Side-chain swaps in a nanobody against an archaeal phage tail assembly protein

The target, a phage tail assembly protein from an archaeon, or possibly one domain of it: MEGKKKISLSEITEYELDGRVVKVHPISLEGVIDVSSMLKELETETDMKKQVDIMADAVLLVLQDYNTITKAEIKKFPLKAALIIIQTACGQMNSIGNDSTVIA

The starting nanobody, numbered sequentially along the chain: QVQLQESGGGLVQAGGSLRLSCAASGSIDPLRIMDWDRQAPGKQRELVATINIRGLADYADSVKGRFTISRDNAKNTVYLQMNSLKPEDTAVYYCNAPPPGKYSSRNRYWGQGTQVTVSS

The two are predicted to dock like this:
């Protein structure tokens, strides 16, 4: 009698950024709505300091439950890293090696 | 809407211990992140310890091994156990937290502060 195998639909992706491990867990559907709302606000914002602030808040929402990271630390991330983190949490990141999977 | 109330500060001799508490009210859900900052006279406010909803914690280098942050999610309360206190730990200690969800870009909630004085 063979038991059924369990397949996780909620996997954490780990990235390395400047010697730090950043853990990215898929966010809830409600979280995706919140992040999308922030990114839409960003499209109309013309103040660069506020743009950075909004982006940092979106990344914080994504990272806050699985990392001990502050908004000030997030503001030091390269923009590309911030975007990859958000895309990974929202399920929009294709696999690079064995760590990231986008589920259609 | 969220209100933070610190307690547990006071005067203590060097080498002694104190436990600070911060109770959050006005939120149905536990706050995702809760922080302790401190500010000594004439100095900039600095982060002392942080804890997230899963209990992951981090500390300023100056307090590692001496301070422990913990939380009770059922009571929406965070604690700071401060051991081996030094005169340089003298400061007003502030509990603070970002607002939840899409409101995280808004101002953080701050408590009124509690004074910790460590005599030599």
């Amino acid at each position: 009698m063979e038991g059924k195998k369990k397949i996780s639909l909620s996997e954490i992706t780990e990235y390395e950024l400047d010697g730090r491990v950043v853990k990215v867990h898929p966010i809830s559907l409600e979280g995706v709505i919140d992040v999308s709302s922030m990114l839409k606000e960003l499209e109309t914002e013309t103040d660069m300091k506020k743009q950075v602030d909004i982006m940092a808040d979106a990344v914080l929402l994504v990272l806050q439950d699985y990392n001990t990271i502050t908004k000030a630390e997030i503001k030091k991330f390269p923009l590309k890293a911030a975007l990859i983190i958000i895309q990974t949490a929202c399920g929009q990141m294709n696999s690079i090696g064995n760590d990231s999977t986008v589920i259609a | 809407q969220v209100q933070l109330q610190e307690s547990g500060g006071g005067l203590v001799q060097a080498g002694g211990s104190l436990r600070l508490s911060c109770a959050a009210s006005g939120s149905i859900d536990p706050l995702r992140i809760m922080d302790w900052d401190r500010q000594a006279p004439g100095k900039q406010r600095e982060l002392v310890a942080t804890i997230n909803i899963r209990g992951l914690a981090d500390y300023a280098d100056s307090v590692k091994g001496r301070f422990t942050i913990s939380r009770d999610n059922a009571k929406n309360t965070v604690y700071l156990q401060m051991n081996s206190l030094k005169p340089e730990d003298t400061a007003v200690y502030y509990c603070n937290a970002p607002p939840p969800g899409k409101y995280s870009s808004r101002n953080r909630y701050w408590g009124q502060g509690t004074q910790v004085t460590v005599s030599s």

All structures and binding outcomes here are computed predictions, and none has been measured in an experiment.

The first mutant carries two swaps in the nanobody's CDR2, Arg54→Phe and Asp58→Asn. Arg54 lies against the target's Asp65 and Tyr66 and hydrogen bonds to the tyrosine, while Asp58 rests on the target's Thr68. The mutant is predicted to bind far worse than the starting design, and it has no reliable placement on the target. Phenylalanine cannot make that hydrogen bond or complement a nearby acid, but either swap could be responsible.

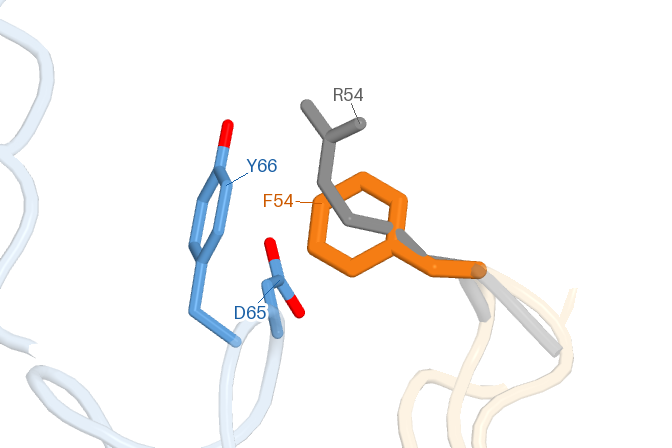
Arg54→Phe laid onto the earlier pose, with the old side chain in gray, the new one in orange and the target's Asp65 and Tyr66 in blue. Here and below, any dashes link polar atoms that lie close in one sampled model; the description keeps to bonds found in a majority of the models.

Arg32→His alters CDR1 of the starting design, where the arginine leans on the target's Gln64 and forms a salt bridge with its Asp65. Predicted binding is much worse, and the position of the nanobody becomes uncertain. Histidine is shorter and mostly uncharged at neutral pH, so it probably cannot replace arginine's pairing with the acid.

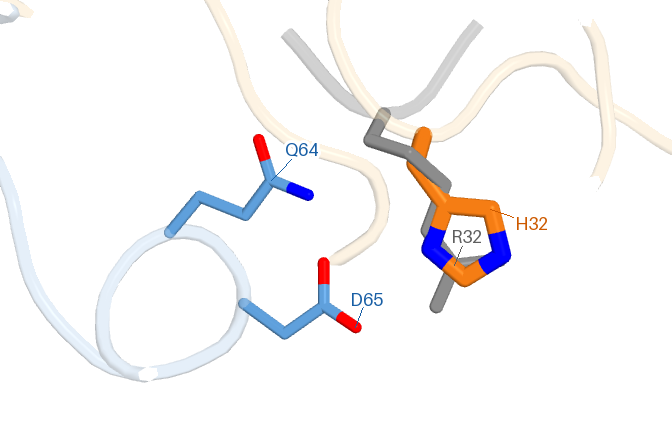
Arg32→His, with the target's Gln64 and Asp65.

In CDR3, Ser105→Arg replaces a small residue that touches the target's Asp57 and hydrogen bonds to it through the backbone. This mutant is predicted to bind better and becomes the best design so far. The arginine lies along the target's Met38, Ile54 and Asp57 and forms salt bridges with Glu41, Asp53 and Asp57. Its long stem can cover nonpolar surface while its charged tip reaches a cluster of acids, which seems to outweigh having the target's positive Lys71 nearby.

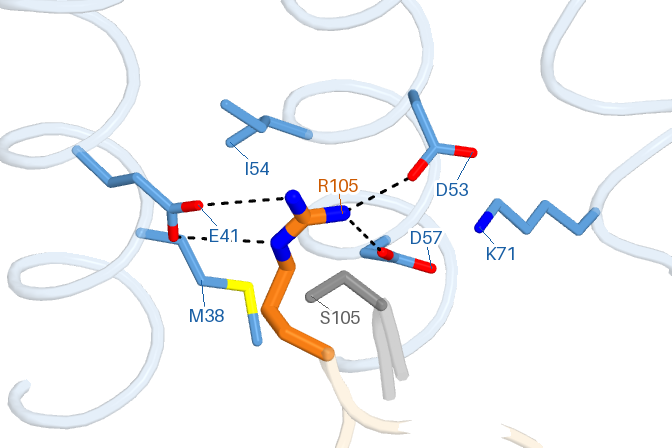
Ser105→Arg, with the target's Met38, Glu41, Asp53, Ile54, Asp57 and Lys71.

With Arg105 in place, Asp58→Gln changes the CDR2 residue that rests on the target's Thr68. The result is predicted to bind far worse than the best design so far, and no dependable bound arrangement emerges. Glutamine is longer and lacks the negative charge, and either difference might matter. One contact with a threonine does little to explain so large a loss.

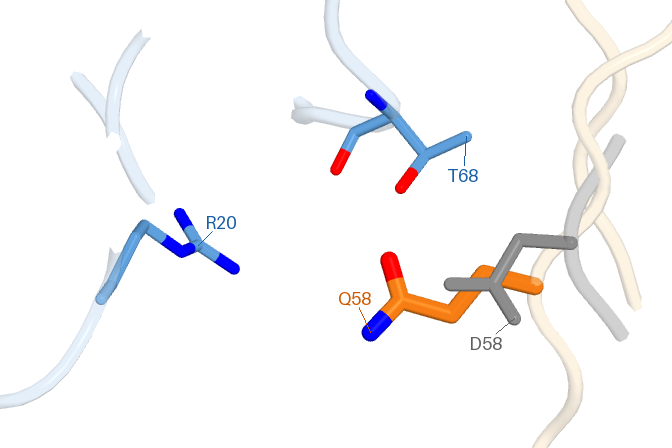
Asp58→Gln, with the target's Arg20 and Thr68.

Lys102→Ser shortens a CDR3 residue that, in the best design so far, has a backbone hydrogen bond with the target's Asp34. The prediction is for much worse binding, with the nanobody's placement left in doubt. Serine has the same backbone atoms, so that bond alone is not the explanation. Lysine may help through its attraction to an acidic surface or its influence on the loop's shape.

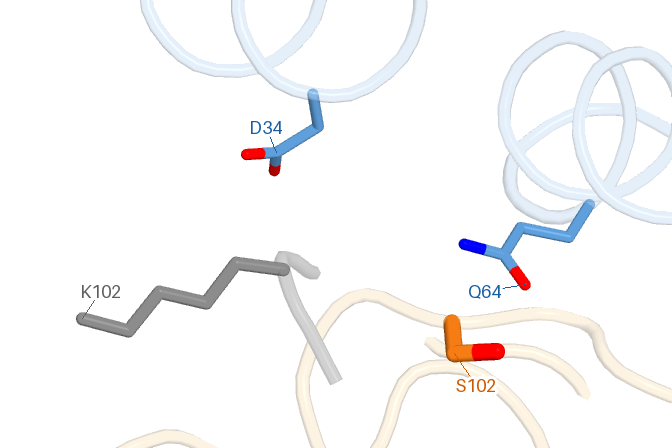
Lys102→Ser laid onto the earlier pose, with the target's Asp34 and Gln64.

Another mutant combines Asp58→Ser in CDR2 with Gly101→Arg in CDR3. The aspartate sits against the target's Thr68, and the glycine only grazes its Asp34, Met38 and Leu61. Together the swaps are predicted to bind worse. Ser58 hardly reaches Thr68, while Arg101 settles against Asp34 and Leu61. Elsewhere, the nanobody's Arg105 loses its salt bridges to the target's Asp53 and Asp57, along with its packing on Asp57. A bulky residue in place of glycine may shift CDR3, giving up established contacts to make new ones, though the serine could also contribute.

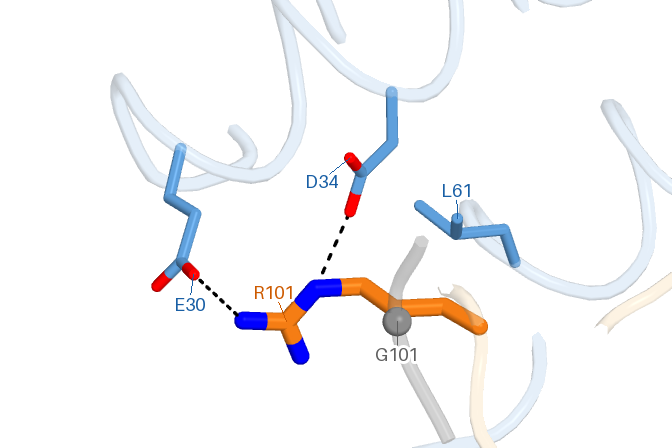
Gly101→Arg, with the target's Glu30, Asp34 and Leu61.

Arg54→Ile and Ala57→Ile put two branched, nonpolar side chains into CDR2. The arginine contacts the target's Asp65 and Tyr66, and the alanine just brushes its Thr68. This pair is predicted to bind far worse, and the complex has no trustworthy structure. Losing a positive charge beside Asp65 is a plausible cause, as it is for Phe54, but crowding by the nanobody's new Ile57 cannot be excluded.

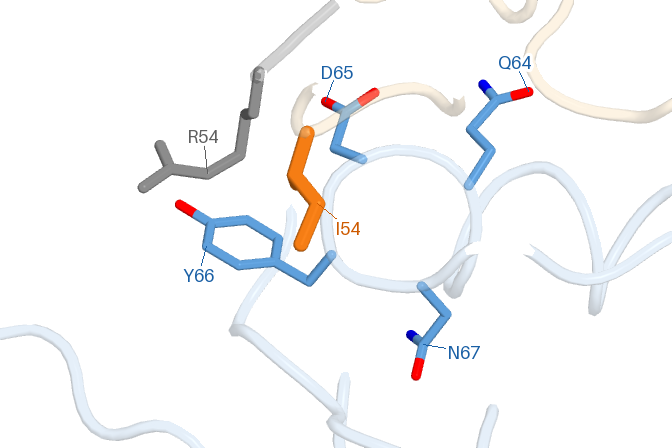
Arg54→Ile laid onto the earlier pose, with the target's Gln64, Asp65, Tyr66 and Asn67.

Ala57→Asn in CDR2 comes together with Ser104→Arg in CDR3. Both old residues make only faint contact, the alanine with the target's Thr68 and the serine with its Met38, Asp57 and Leu61. Predicted binding is better, so both swaps join Arg105 in the best design so far. The nanobody's Asn57 still scarcely meets Thr68. Arg104, however, packs against the target's Met38, Asp57 and Leu61 and hydrogen bonds to Gln64, and neighboring Arg105 now also packs against Glu41. The contacts suggest that Arg104 fills space that serine leaves open, although neither swap is tested alone.

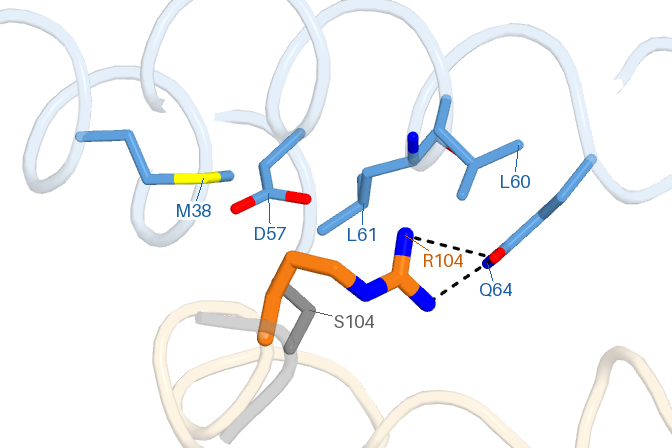
Ser104→Arg, with the target's Met38, Asp57, Leu60, Leu61 and Gln64.

Thr50→Pro, at the start of the nanobody's CDR2, replaces a residue with only a glancing contact to the target's Thr68. The mutant is expected to bind far worse than the best design so far and cannot be placed with any certainty. Proline restricts the backbone and removes an amide hydrogen, so it may distort the strand leading into CDR2. A residue can matter to the binder's shape even when it contributes little contact.

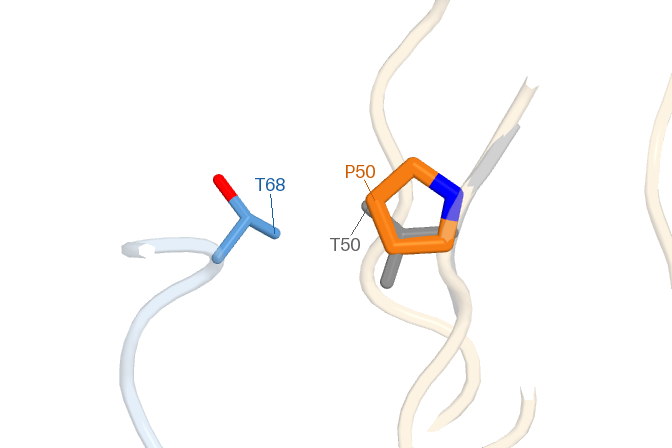
Thr50→Pro laid onto the earlier pose, with the target's Thr68.

Ile53→Phe and Arg104→Ala change CDR2 and CDR3 at once. The isoleucine packs against the target's Asp65, and the arginine covers its Met38, Asp57 and Leu61 while hydrogen bonding to Gln64. Much worse binding is predicted. Both new residues barely reach those partners, the hydrogen bond is gone, and the nanobody's Arg105 stops packing against the target's Glu41. Alanine is probably too short to cover the patch, and the flat phenyl ring may fit poorly where isoleucine sits. The loss cannot be divided between them.

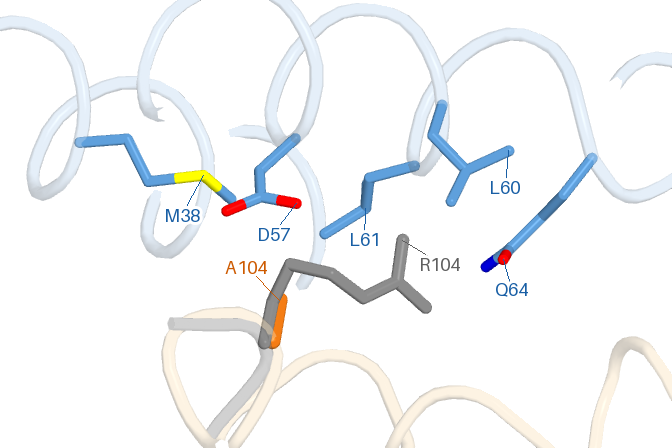
Arg104→Ala, with the target's Met38, Asp57, Leu60, Leu61 and Gln64.

Ile53→Val removes a single carbon from the CDR2 side chain that lies against the target's Asp65. This mutant is predicted to bind far worse. Valine still packs there, but in CDR3 Arg104 loses its packing on the target's Leu61, and Arg105 its packing on Glu41. Isoleucine's exact shape may set how the whole nanobody sits, which would also fit the Phe53 mutant. The local contacts do not account for the size of the drop.

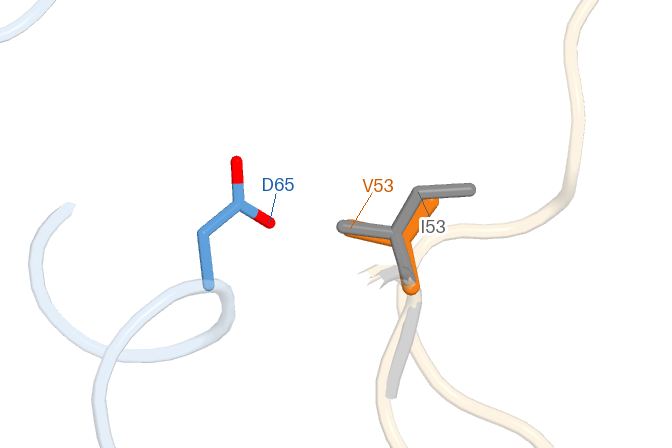
Ile53→Val, with the target's Asp65.

Arg105→Lys exchanges one positive side chain for another in CDR3. The arginine packs on the target's Met38 and Ile54 and pairs with its Glu41, Asp53 and Asp57. Predicted binding becomes far worse. The lysine holds no lasting contact with the target, and the nanobody's Arg104 loses both its packing on Leu61 and its hydrogen bond to Gln64. Charge alone appears insufficient: arginine's broad, flat guanidinium group can engage several acids at once, which lysine's single amino group does less readily.

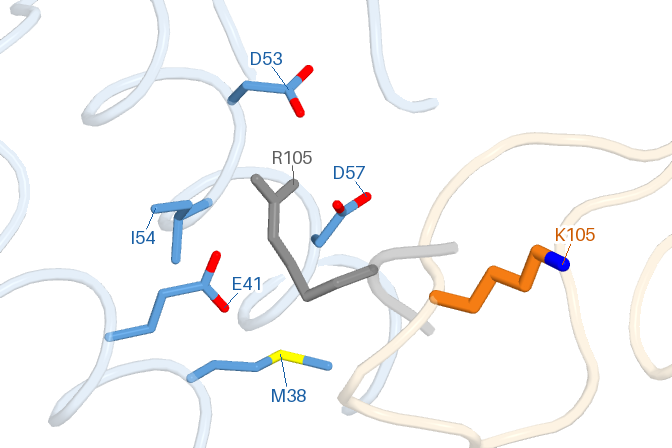
Arg105→Lys, with the target's Met38, Glu41, Asp53, Ile54 and Asp57.

Arg32→Ser in CDR1 is paired with Gly101→Thr in CDR3. The arginine touches the target's Gln64 and forms a salt bridge with Asp65, while the glycine skims its Asp34 and Leu61. The combination is predicted to bind much worse. Ser32 makes a hydrogen bond to Asp65 in place of the salt bridge, and Thr101 packs on Leu61. The nanobody's Arg104 gains salt bridges to the target's Glu41 and Asp57 but lets go of Leu61 and Gln64, and its Lys102 loses the backbone bond to Asp34. As with Arg101, a side chain here may rearrange CDR3, although losing Arg32 could be enough to explain the result.

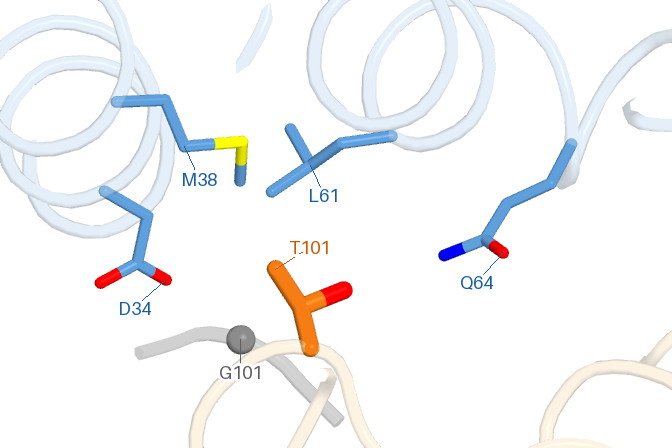
Gly101→Thr, with the target's Asp34, Met38, Leu61 and Gln64.

Arg54→Trp changes only the CDR2 residue that lies across the target's Asp65 and Tyr66. The prediction is far worse binding, with no convincing position for the nanobody. Tryptophan could in principle stack on a tyrosine, but it is rigid and offers the aspartate no positive charge. This single swap supports what the Phe54 and Ile54 mutants suggest, that nonpolar bulk is a poor substitute for arginine here.

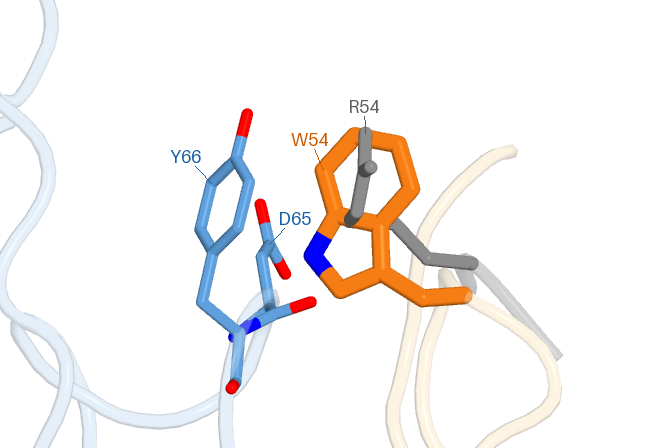
Arg54→Trp laid onto the earlier pose, with the target's Asp65 and Tyr66.

Arg32→Lys substitutes for the CDR1 residue that rests on the target's Gln64 and pairs with its Asp65. This mutant is predicted to bind far worse, and its bound arrangement is unreliable. Since lysine keeps the charge, the likely requirement is arginine's reach and hydrogen-bonding geometry, which histidine and serine also lack.

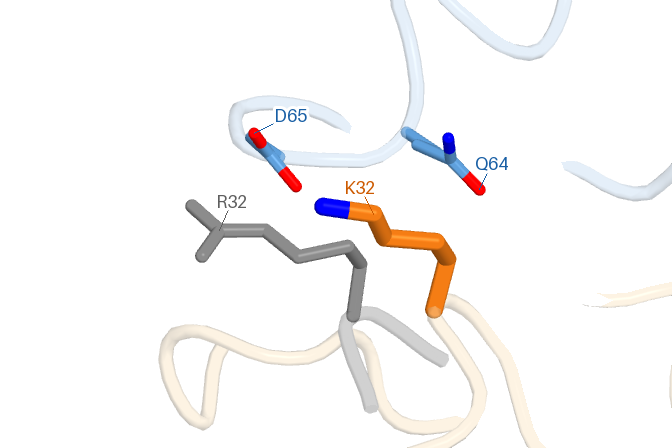
Arg32→Lys, with the target's Gln64 and Asp65.

Ile33→Leu moves the branch point of a CDR1 side chain that packs against the target's Leu60 and Gln64. Predicted binding is worse, so the swap is not kept. Leucine touches the same two residues, but the nanobody's adjacent Arg32 no longer packs on Gln64. Branching close to the backbone may help isoleucine hold that neighbor in position.

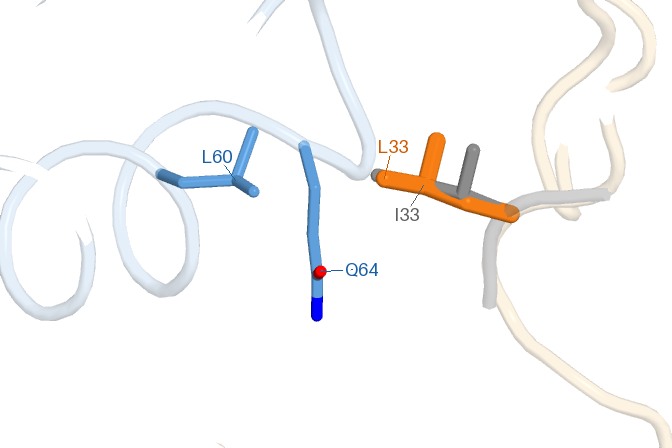
Ile33→Leu, with the target's Leu60 and Gln64.

The best design overall carries Ala57→Asn, Ser104→Arg and Ser105→Arg. It is predicted to bind far better than the starting nanobody, and its interface is modelled with confidence.

Its sequence is: QVQLQESGGGLVQAGGSLRLSCAASGSIDPLRIMDWDRQAPGKQRELVATINIRGLNDYADSVKGRFTISRDNAKNTVYLQMNSLKPEDTAVYYCNAPPPGKYRRRNRYWGQGTQVTVSS

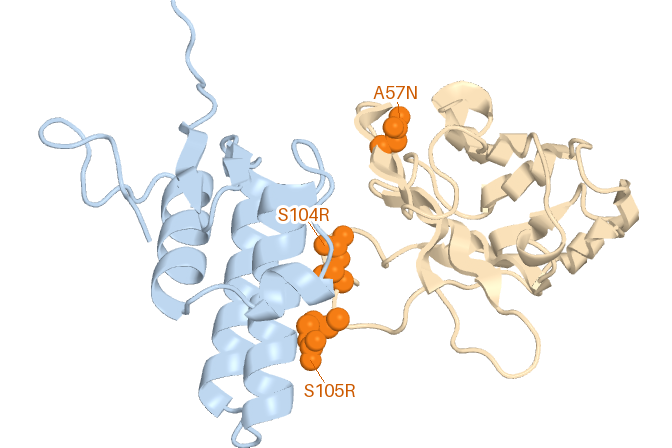
The whole final complex, with the target in pale blue, the nanobody in pale orange and the side chains that differ from the start as orange spheres.

Against this target, the predictions favor long, positive side chains from CDR3 over the helical surface. Arginine at nanobody position 105 reaches the target's Glu41, Asp53 and Asp57 while covering Met38 and Ile54, and has the clearest support from single swaps. Arginine at 104 appears to suit the adjoining Met38, Leu61 and Gln64. Lysine is preferred to serine at 102, beside the target's Asp34, and glycine is the safest choice at 101, though its replacements come only in double mutants.

Around the target's stretch from Leu60 to Thr68, the predictions favor keeping the original residues. The nanobody's Arg32 and Arg54 meet Asp65, Ile33 packs on Leu60 and Gln64, Ile53 on Asp65, and Asp58 on Thr68. Its Asn52, which hydrogen bonds to the target's backbone, and Leu56, which packs on Tyr66, also carry the interface but are untested. Asn57 has no demonstrated benefit of its own. The predictions argue against proline at nanobody position 50, nonpolar residues at 54 and glutamine at 58. They also argue against seemingly conservative swaps, namely lysine for Arg32 or Arg105, valine for Ile53 and leucine for Ile33, which suggests that side-chain shape matters here alongside charge.